Minibinder substitutions against a Bacteroidales folate pathway kinase

The starting design is a 90-residue helical minibinder that lays its first helix across a patch of loops, strands and short helices on the target, 2-amino-4-hydroxy-6-hydroxymethyldihydropteridine pyrophosphokinase from Bacteroidales. All structures and binding outcomes here are computed, and none has been checked by experiment.

Target sequence: MAKVYLSLGSNLGDRENYLACARDFIKSRIGSIVKESSVYESEPWGFEAESNFLNQVLKVETSLSPAAIMLEISYIESKLGRERTGKGYSSRTIDIDVLFYDHLILYTPELIVPHKQLHKRNFIIEPLKEIAPDFIHPLFSITVTEIAVTCHDESKVWRYEPVNA

Starting binder sequence: MSKKEKKEIRLEYLRALIEDVDGLNNFVIRLFKILDELEKIAKEDPDNSEEAKKKLKEVKEELDFFINARDKKRKKLKKQRKKLLKLLKQ

Structure prediction before any mutation:
């Protein structure tokens, strides 16, 4: 069984529901979710969006190869991305990225791990640090916590607190 | 040396480490993209020597760029590592 870290993101429609549906698809098609971060919120940078981003990182145990995971991710994104009706201005519901596959270093057309942008984005680092602060990045040979202190991203990221009673 | 100064020196070292390794990783990614393009050319038109020559020139140019940039980054990293080691001996 491989340990995989996945990053989920949504900024269109019912974002909480898209994250929940993505977790359900991951459980049924990819593997068991052994850890979930809190959901984090951030403002979109460099463009207008319907709403702020919600992001979450999952630790998943899977028997799938890296290539098989990418096929399943494409399937899940297609299923959740097709809920818009009519001609909209953009189709954004869910993005699923692979951050790590064990401690492998891969350079394939389908997948590059560790994720190229991981160490540059607070919306990835903060949820990842919550559930894997001591995980050692296989290229940098330092922990996620150490990566977090080096990050130059000035984007604000905070824990998402849904309004409920 | 103060606690703040030691923390700042460690941060500088970690950032230099990340920059050096990230630069190497980006170089490797660029090489794989070129190799992938050459593989496609070979499959689609194995007699297209001019396109293959162009891609080989691109690989040589990327190697030259990487070597020059790496030397500069390695000198920076070596200086910062020496600074950290001096700090840790106090």
């Amino acid at each position: 069984m491989a340990k995989v870290y996945l990053s989920l993101g949504s900024n269109l429609g019912d974002r909480e529901n898209y994250l929940a549906c993505a977790r359900d698809f991951i459980k049924s098609r990819i593997g068991s979710i052994v850890k979930e971060s809190s959901v984090y919120e951030s403002e979109p940078w460099g463009f207008e969006a319907e709403s702020n981003f919600l992001n979450q990182v999952l630790k998943v145990e899977t028997s799938l190869s890296p290539a098989a995971i990418m096929l399943e991710i494409s399937y899940i994104e297609s299923k959740l991305g097709r809920e818009r009706t009519g001609k909209g201005y953009s189709s954004r519901t869910i993005d699923i990225d692979v951050l790590f596959y064990d401690h492998l270093i891969l350079y394939t057309p389908e997948l590059i791990v560790p994720h190229k942008q991981l160490h540059k984005r607070n919306f990835i680092i903060e949820p990842l640090k919550e559930i894997a602060p001591d995980f050692i990045h296989p290229l940098f040979s330092i922990t996620v916590t150490e990566i977090a202190v080096t990050c130059h991203d000035e984007s604000k990221v905070w824990r998402y607190e849904p309004v409920n009673a | 040396m103060s606690k703040k100064e030691k923390k700042e020196i460690r941060l500088e070292y970690l950032r230099a480490l990340i920059e050096d390794v990230d630069g190497l990783n980006n170089f490797v990614i660029r090489l794989f993209k070129i190799l992938d393009e050459l593989e496609k050319i070979a499959k689609e038109d194995p007699d297209n020597s001019e396109e293959a020559k162009k891609k080989l020139k691109e690989v040589k140019e990327e190697l030259d760029f990487f070597i020059n940039a790496r030397d500069k980054k390695r000198k920076k990293l070596k200086k910062q590592r020496k600074k950290l080691l001096k700090l840790l001996k106090q």

At one end of the interface, binder Arg10 forms a salt bridge with target Glu146, while binder Leu11, Leu14 and Arg15 gather around target Thr150. In the middle, binder Ile18 and Val21 cover the hydrophobic target loop bearing Leu139, Phe140 and Ile142, and binder Asp22 pairs with target Lys120. Further along, binder Asn25, Val28, Ile29 and Phe32 surround target Tyr107. Each mutant carries one binder substitution and is compared with the baseline, the best design up to that point.

When introduced into the starting binder, p.Arg15Leu is predicted to impair binding severely. Arg15, in the first helix, hydrogen bonds to the backbone of target Thr150 and lies against Thr150 and His152. The mutant has no reliable pose. Leucine is shorter and has no side-chain donor, so the missing hydrogen bond is a plausible cause.

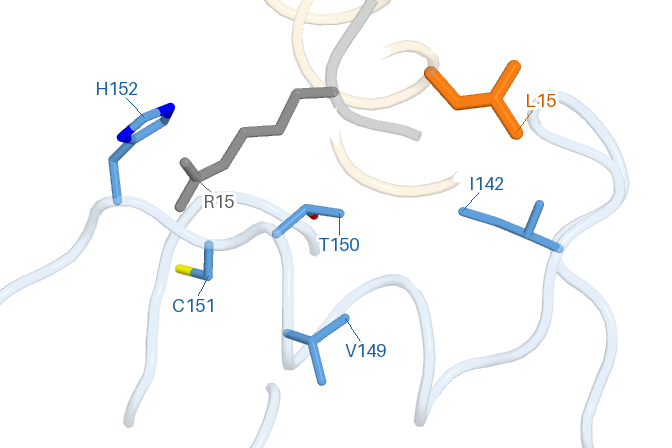
The p.Arg15Leu mutant overlaid on the baseline pose near target Ile142, Val149, Thr150, Cys151 and His152, with the old side chain gray, the new one orange and target residues blue. The close-ups each come from a single predicted structure, whose polar contacts are dashed; some don't hold up in repeat predictions, and the text doesn't count them.

With p.Leu17Val in place, the binder is expected to bind the target less well. Leu17 only grazes target Phe140 and Ile142, yet the mutant cannot be placed with confidence. Such light contact does not explain the loss, though beta-branched valine may suit the first helix less well than leucine.

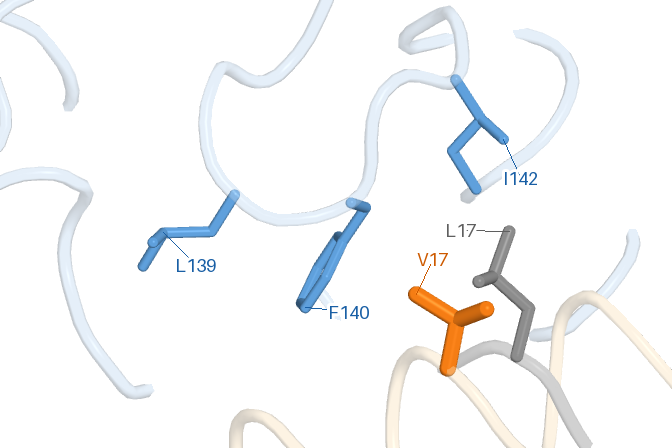
The p.Leu17Val substitution beside target Leu139, Phe140 and Ile142.

Predicted binding under p.Leu17Arg is strongly impaired, and again no dependable pose emerges. Arginine is comfortable in helices but brings a charge to the edge of a hydrophobic patch. Both results at this position would fit a role for leucine's shape and nonpolar character in the binder's own packing.

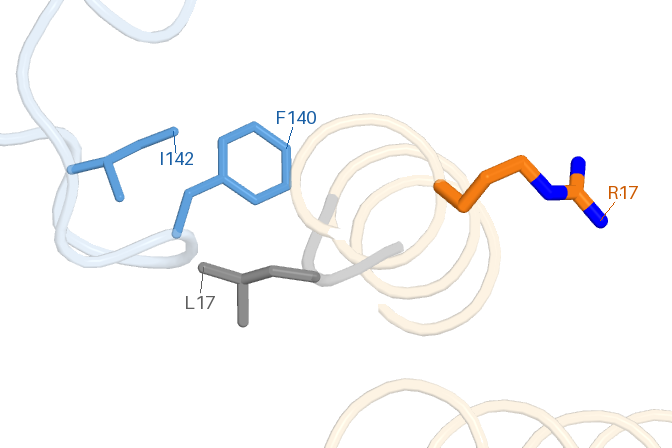
The p.Leu17Arg mutant overlaid on the baseline pose near target Phe140 and Ile142.

Computed binding strength for p.Asn25Gly is far lower than for the baseline. Asn25 hydrogen bonds to target Tyr107 and rests against both Tyr107 and Leu139, bridging the strand and the loop. The mutant's placement is uncertain. Glycine offers neither the bond nor the packing and also tends to loosen helices, any of which could contribute.

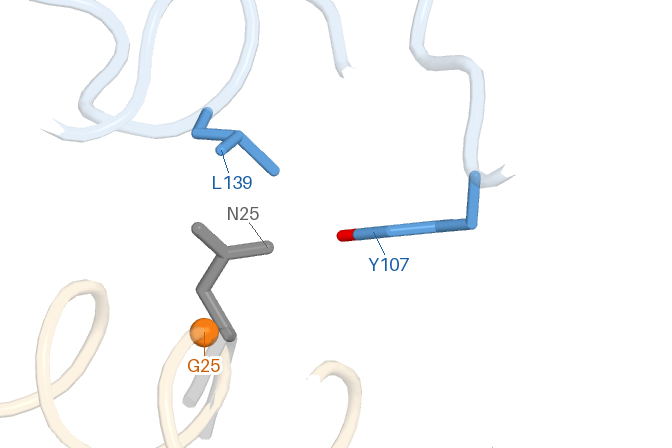
The p.Asn25Gly mutant overlaid on the baseline pose near target Tyr107 and Leu139.

Placing p.Asp36Tyr on the binder raises predicted binding. Asp36, late in the first helix, scarcely reaches target Pro109, whereas tyrosine packs against it. Aromatic rings sit well on proline, and this added nonpolar contact probably accounts for the gain. This mutant becomes the baseline.

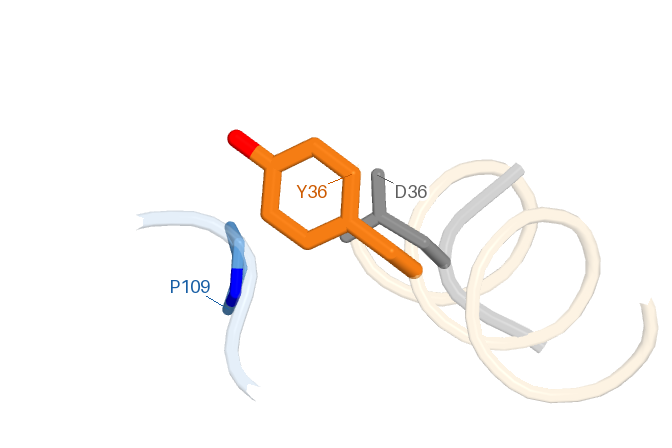
The p.Asp36Tyr substitution beside target Pro109.

The complex bearing p.Ile29Glu is predicted to be much looser than the baseline complex. Ile29 nestles among target Tyr107, Ile112 and Lys116, and with glutamate there the model finds no convincing pose. Although the lysine might offer a salt bridge, a carboxylate is probably too costly to shield from water beside the tyrosine and isoleucine.

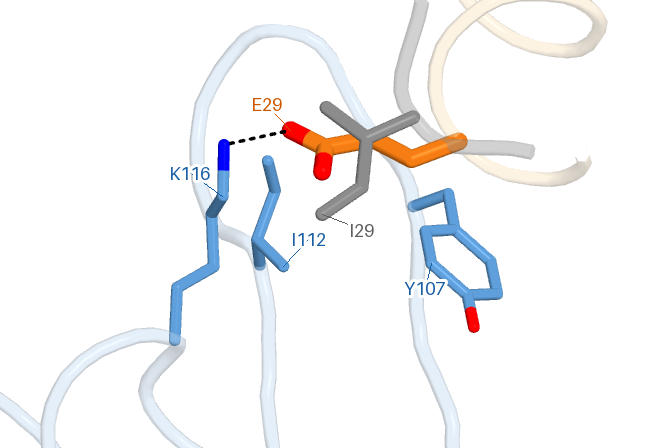
The p.Ile29Glu substitution among target Tyr107, Ile112 and Lys116.

Introducing p.Asp22Trp is predicted to impair binding. In the baseline, Asp22 hydrogen bonds to target His119 and forms a salt bridge with Lys120. Tryptophan spreads over target Lys116, His119, Lys120 and Phe140 but makes neither polar interaction. At this basic spot, a complementary charge appears to be worth more than broad packing.

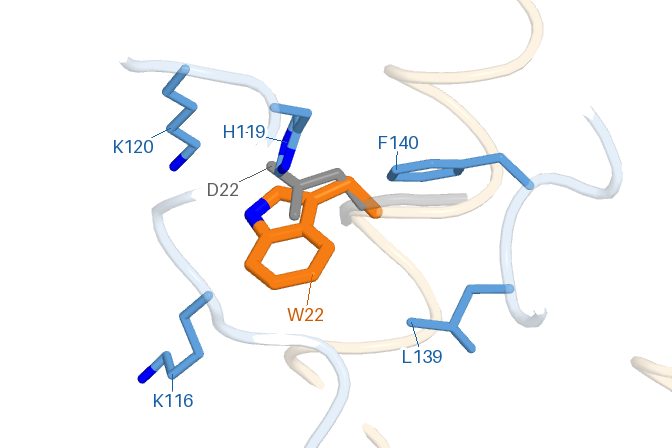
The p.Asp22Trp substitution among target Lys116, His119, Lys120, Leu139 and Phe140.

With p.Arg74Gln, the binder is expected to bind far better. Arg74, in the second helix, makes no consistent contact with the target, while the shorter, neutral glutamine hydrogen bonds to the backbone of target Leu139. Elsewhere, binder Arg70 gains a hydrogen bond to target Tyr107, binder Arg15 gains one to the backbone of target Val149, and binder Asp22 meets target Phe140, although binder Leu11 leaves target Thr150. These scattered changes suggest that glutamine lets the whole binder settle more favorably. The mutant becomes the baseline, with Tyr36 retained.

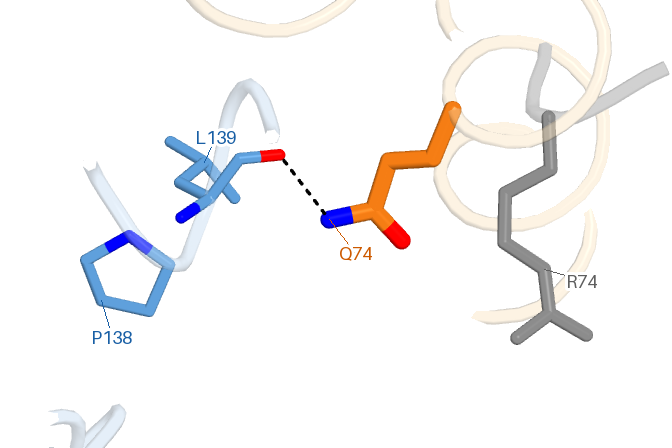
The p.Arg74Gln substitution near target Pro138 and Leu139, with the earlier binder overlaid on the new pose.

Modelled binding under p.Val28Ile is improved. Both side chains lie against target Tyr107, but isoleucine adds a carbon while keeping the beta branch. Binder Tyr36 now hydrogen bonds to the backbone of target Tyr107 and touches Thr108, and binder Gln74 packs against target Leu139. A closer fit at the ring may help these residues into place. Ile28 joins Tyr36 and Gln74 in the baseline.

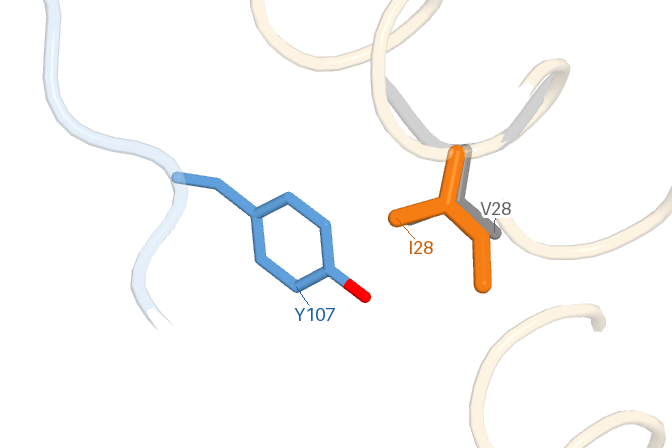
The p.Val28Ile substitution beside target Tyr107.

Predicted binding strength for p.Arg81Phe falls well below the baseline. From the second helix, Arg81 lies along target Ile142 and Glu146 and forms a salt bridge with the glutamate. The mutant yields no trustworthy pose. Phenylalanine could cover the isoleucine, but it would leave the acid without this partner, which likely explains the drop.

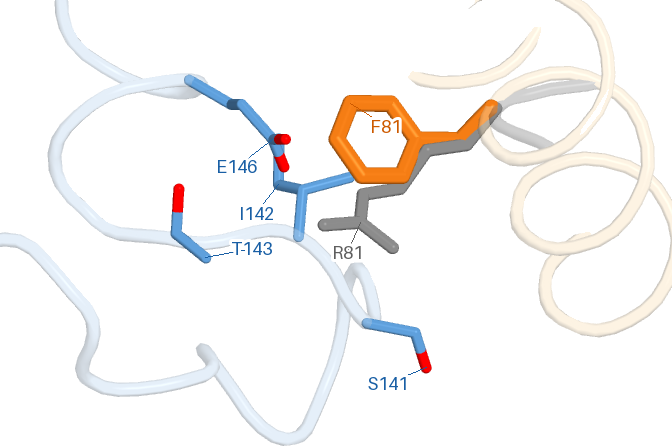
The p.Arg81Phe mutant overlaid on the baseline pose near target Ser141, Ile142, Thr143 and Glu146.

Putting p.Ile28Leu on the binder lowers predicted binding sharply. Leucine still contacts target Tyr107, and binder Leu11 returns to target Thr150. However, binder Tyr36 and Arg70 lose their hydrogen bonds to Tyr107, and binder Arg15 loses its bond to the target Val149 backbone. Leucine and isoleucine are the same size, so the branch position seems to matter, perhaps by setting how the helix sits on the ring.

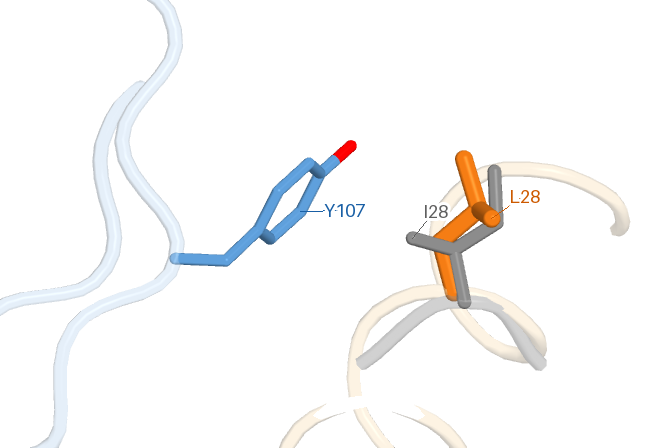
The p.Ile28Leu substitution beside target Tyr107.

The modelled complex with p.Glu19Thr is about as tight as the baseline complex. Glu19, in the first helix, only brushes target His152, and threonine makes no lasting contact. Little seems to depend on that touch, and the baseline keeps its glutamate.

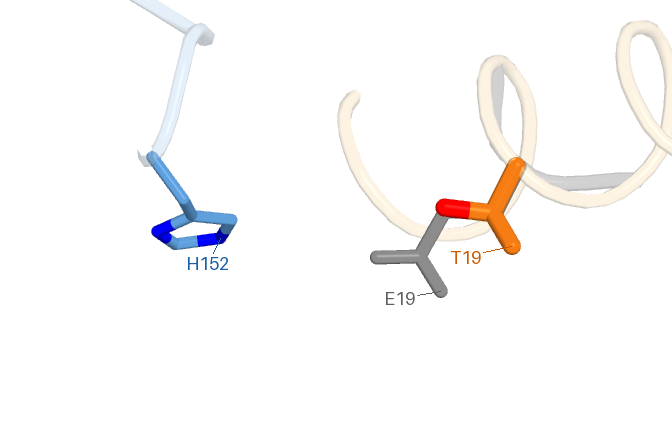
The p.Glu19Thr substitution near target His152.

When introduced, p.Glu19Asp has essentially no effect on predicted binding. Aspartate keeps the charge on a shorter side chain and, like threonine, has no steady contact with the target. Neither length nor charge appears important at this peripheral position, and the baseline is unchanged.

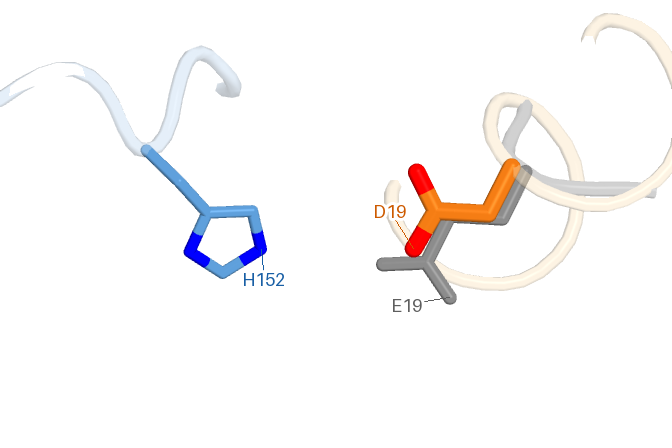
The p.Glu19Asp substitution near target His152.

With p.Asn25Met, the binder is expected to bind worse. Methionine preserves the packing against target Tyr107 and Leu139 but loses asparagine's hydrogen bond to Tyr107, and the bond from binder Arg70 to that tyrosine also disappears. Taken with the glycine mutant, this suggests that filling the space helps but that the site also needs a polar group.

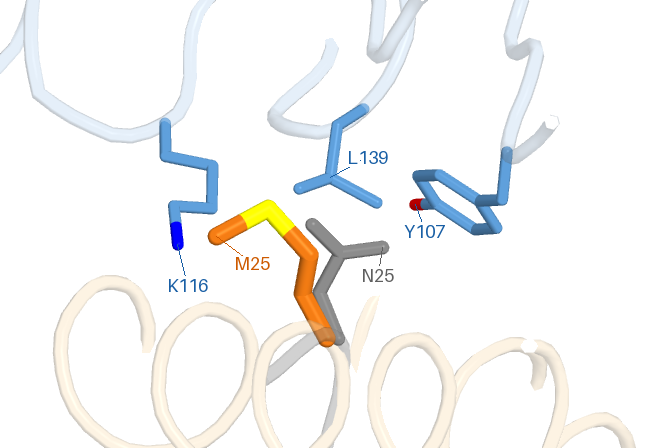
The p.Asn25Met substitution among target Tyr107, Lys116 and Leu139.

Computed binding under p.Ile29Ala is roughly preserved. Alanine still touches target Tyr107 but no longer reaches Ile112 or Lys116, so those contacts appear dispensable in this baseline. The earlier glutamate result therefore probably reflects an unwelcome charge more than lost bulk, although it came before Gln74 and Ile28 were present. The baseline keeps Ile29.

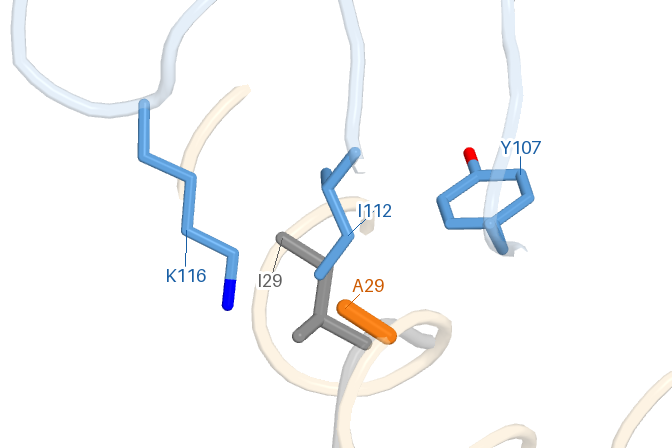
The p.Ile29Ala substitution among target Tyr107, Ile112 and Lys116.

The best design overall is p.Val28Ile/p.Asp36Tyr/p.Arg74Gln. It has a confidently modelled interface and is predicted to bind far better than the starting design, with the largest step coming from Gln74.

Final binder sequence: MSKKEKKEIRLEYLRALIEDVDGLNNFIIRLFKILYELEKIAKEDPDNSEEAKKKLKEVKEELDFFINARDKKQKKLKKQRKKLLKLLKQ

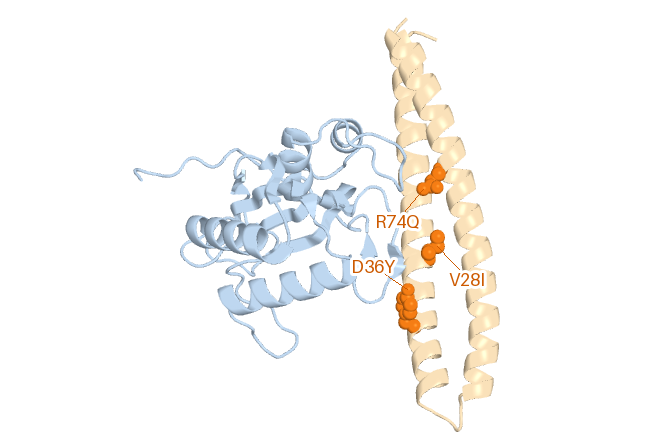
The whole final complex, with the target pale blue, the binder pale orange and the side chains that differ from the start as orange spheres.

The predictions favor a binder that encloses target Tyr107 with both packing and hydrogen bonds. On the binder, that means a polar Asn25, a beta-branched residue at 28 (isoleucine over valine), a nonpolar residue at 29 that can be small, and Tyr36 reaching target Pro109. They also favor Gln74 against the backbone of target Pro138 and Leu139, Arg15 against the backbone near target Thr150, acidic Asp22 facing target His119 and Lys120, and basic Arg81 facing target Glu146. Binder Ile18, Val21, Phe32, Arg70 and Leu77 add contacts to the tyrosine and the hydrophobic loop, but their individual importance is untested.

Leu17 is best kept despite its light contact, whereas position 19 tolerates the polar replacements tried. The predictions argue against leucine at 28, glutamate at 29, glycine at 25, and trading the polar side chains at 15, 22, 25 or 81 for hydrophobic ones, even when the replacement packs against more of the target.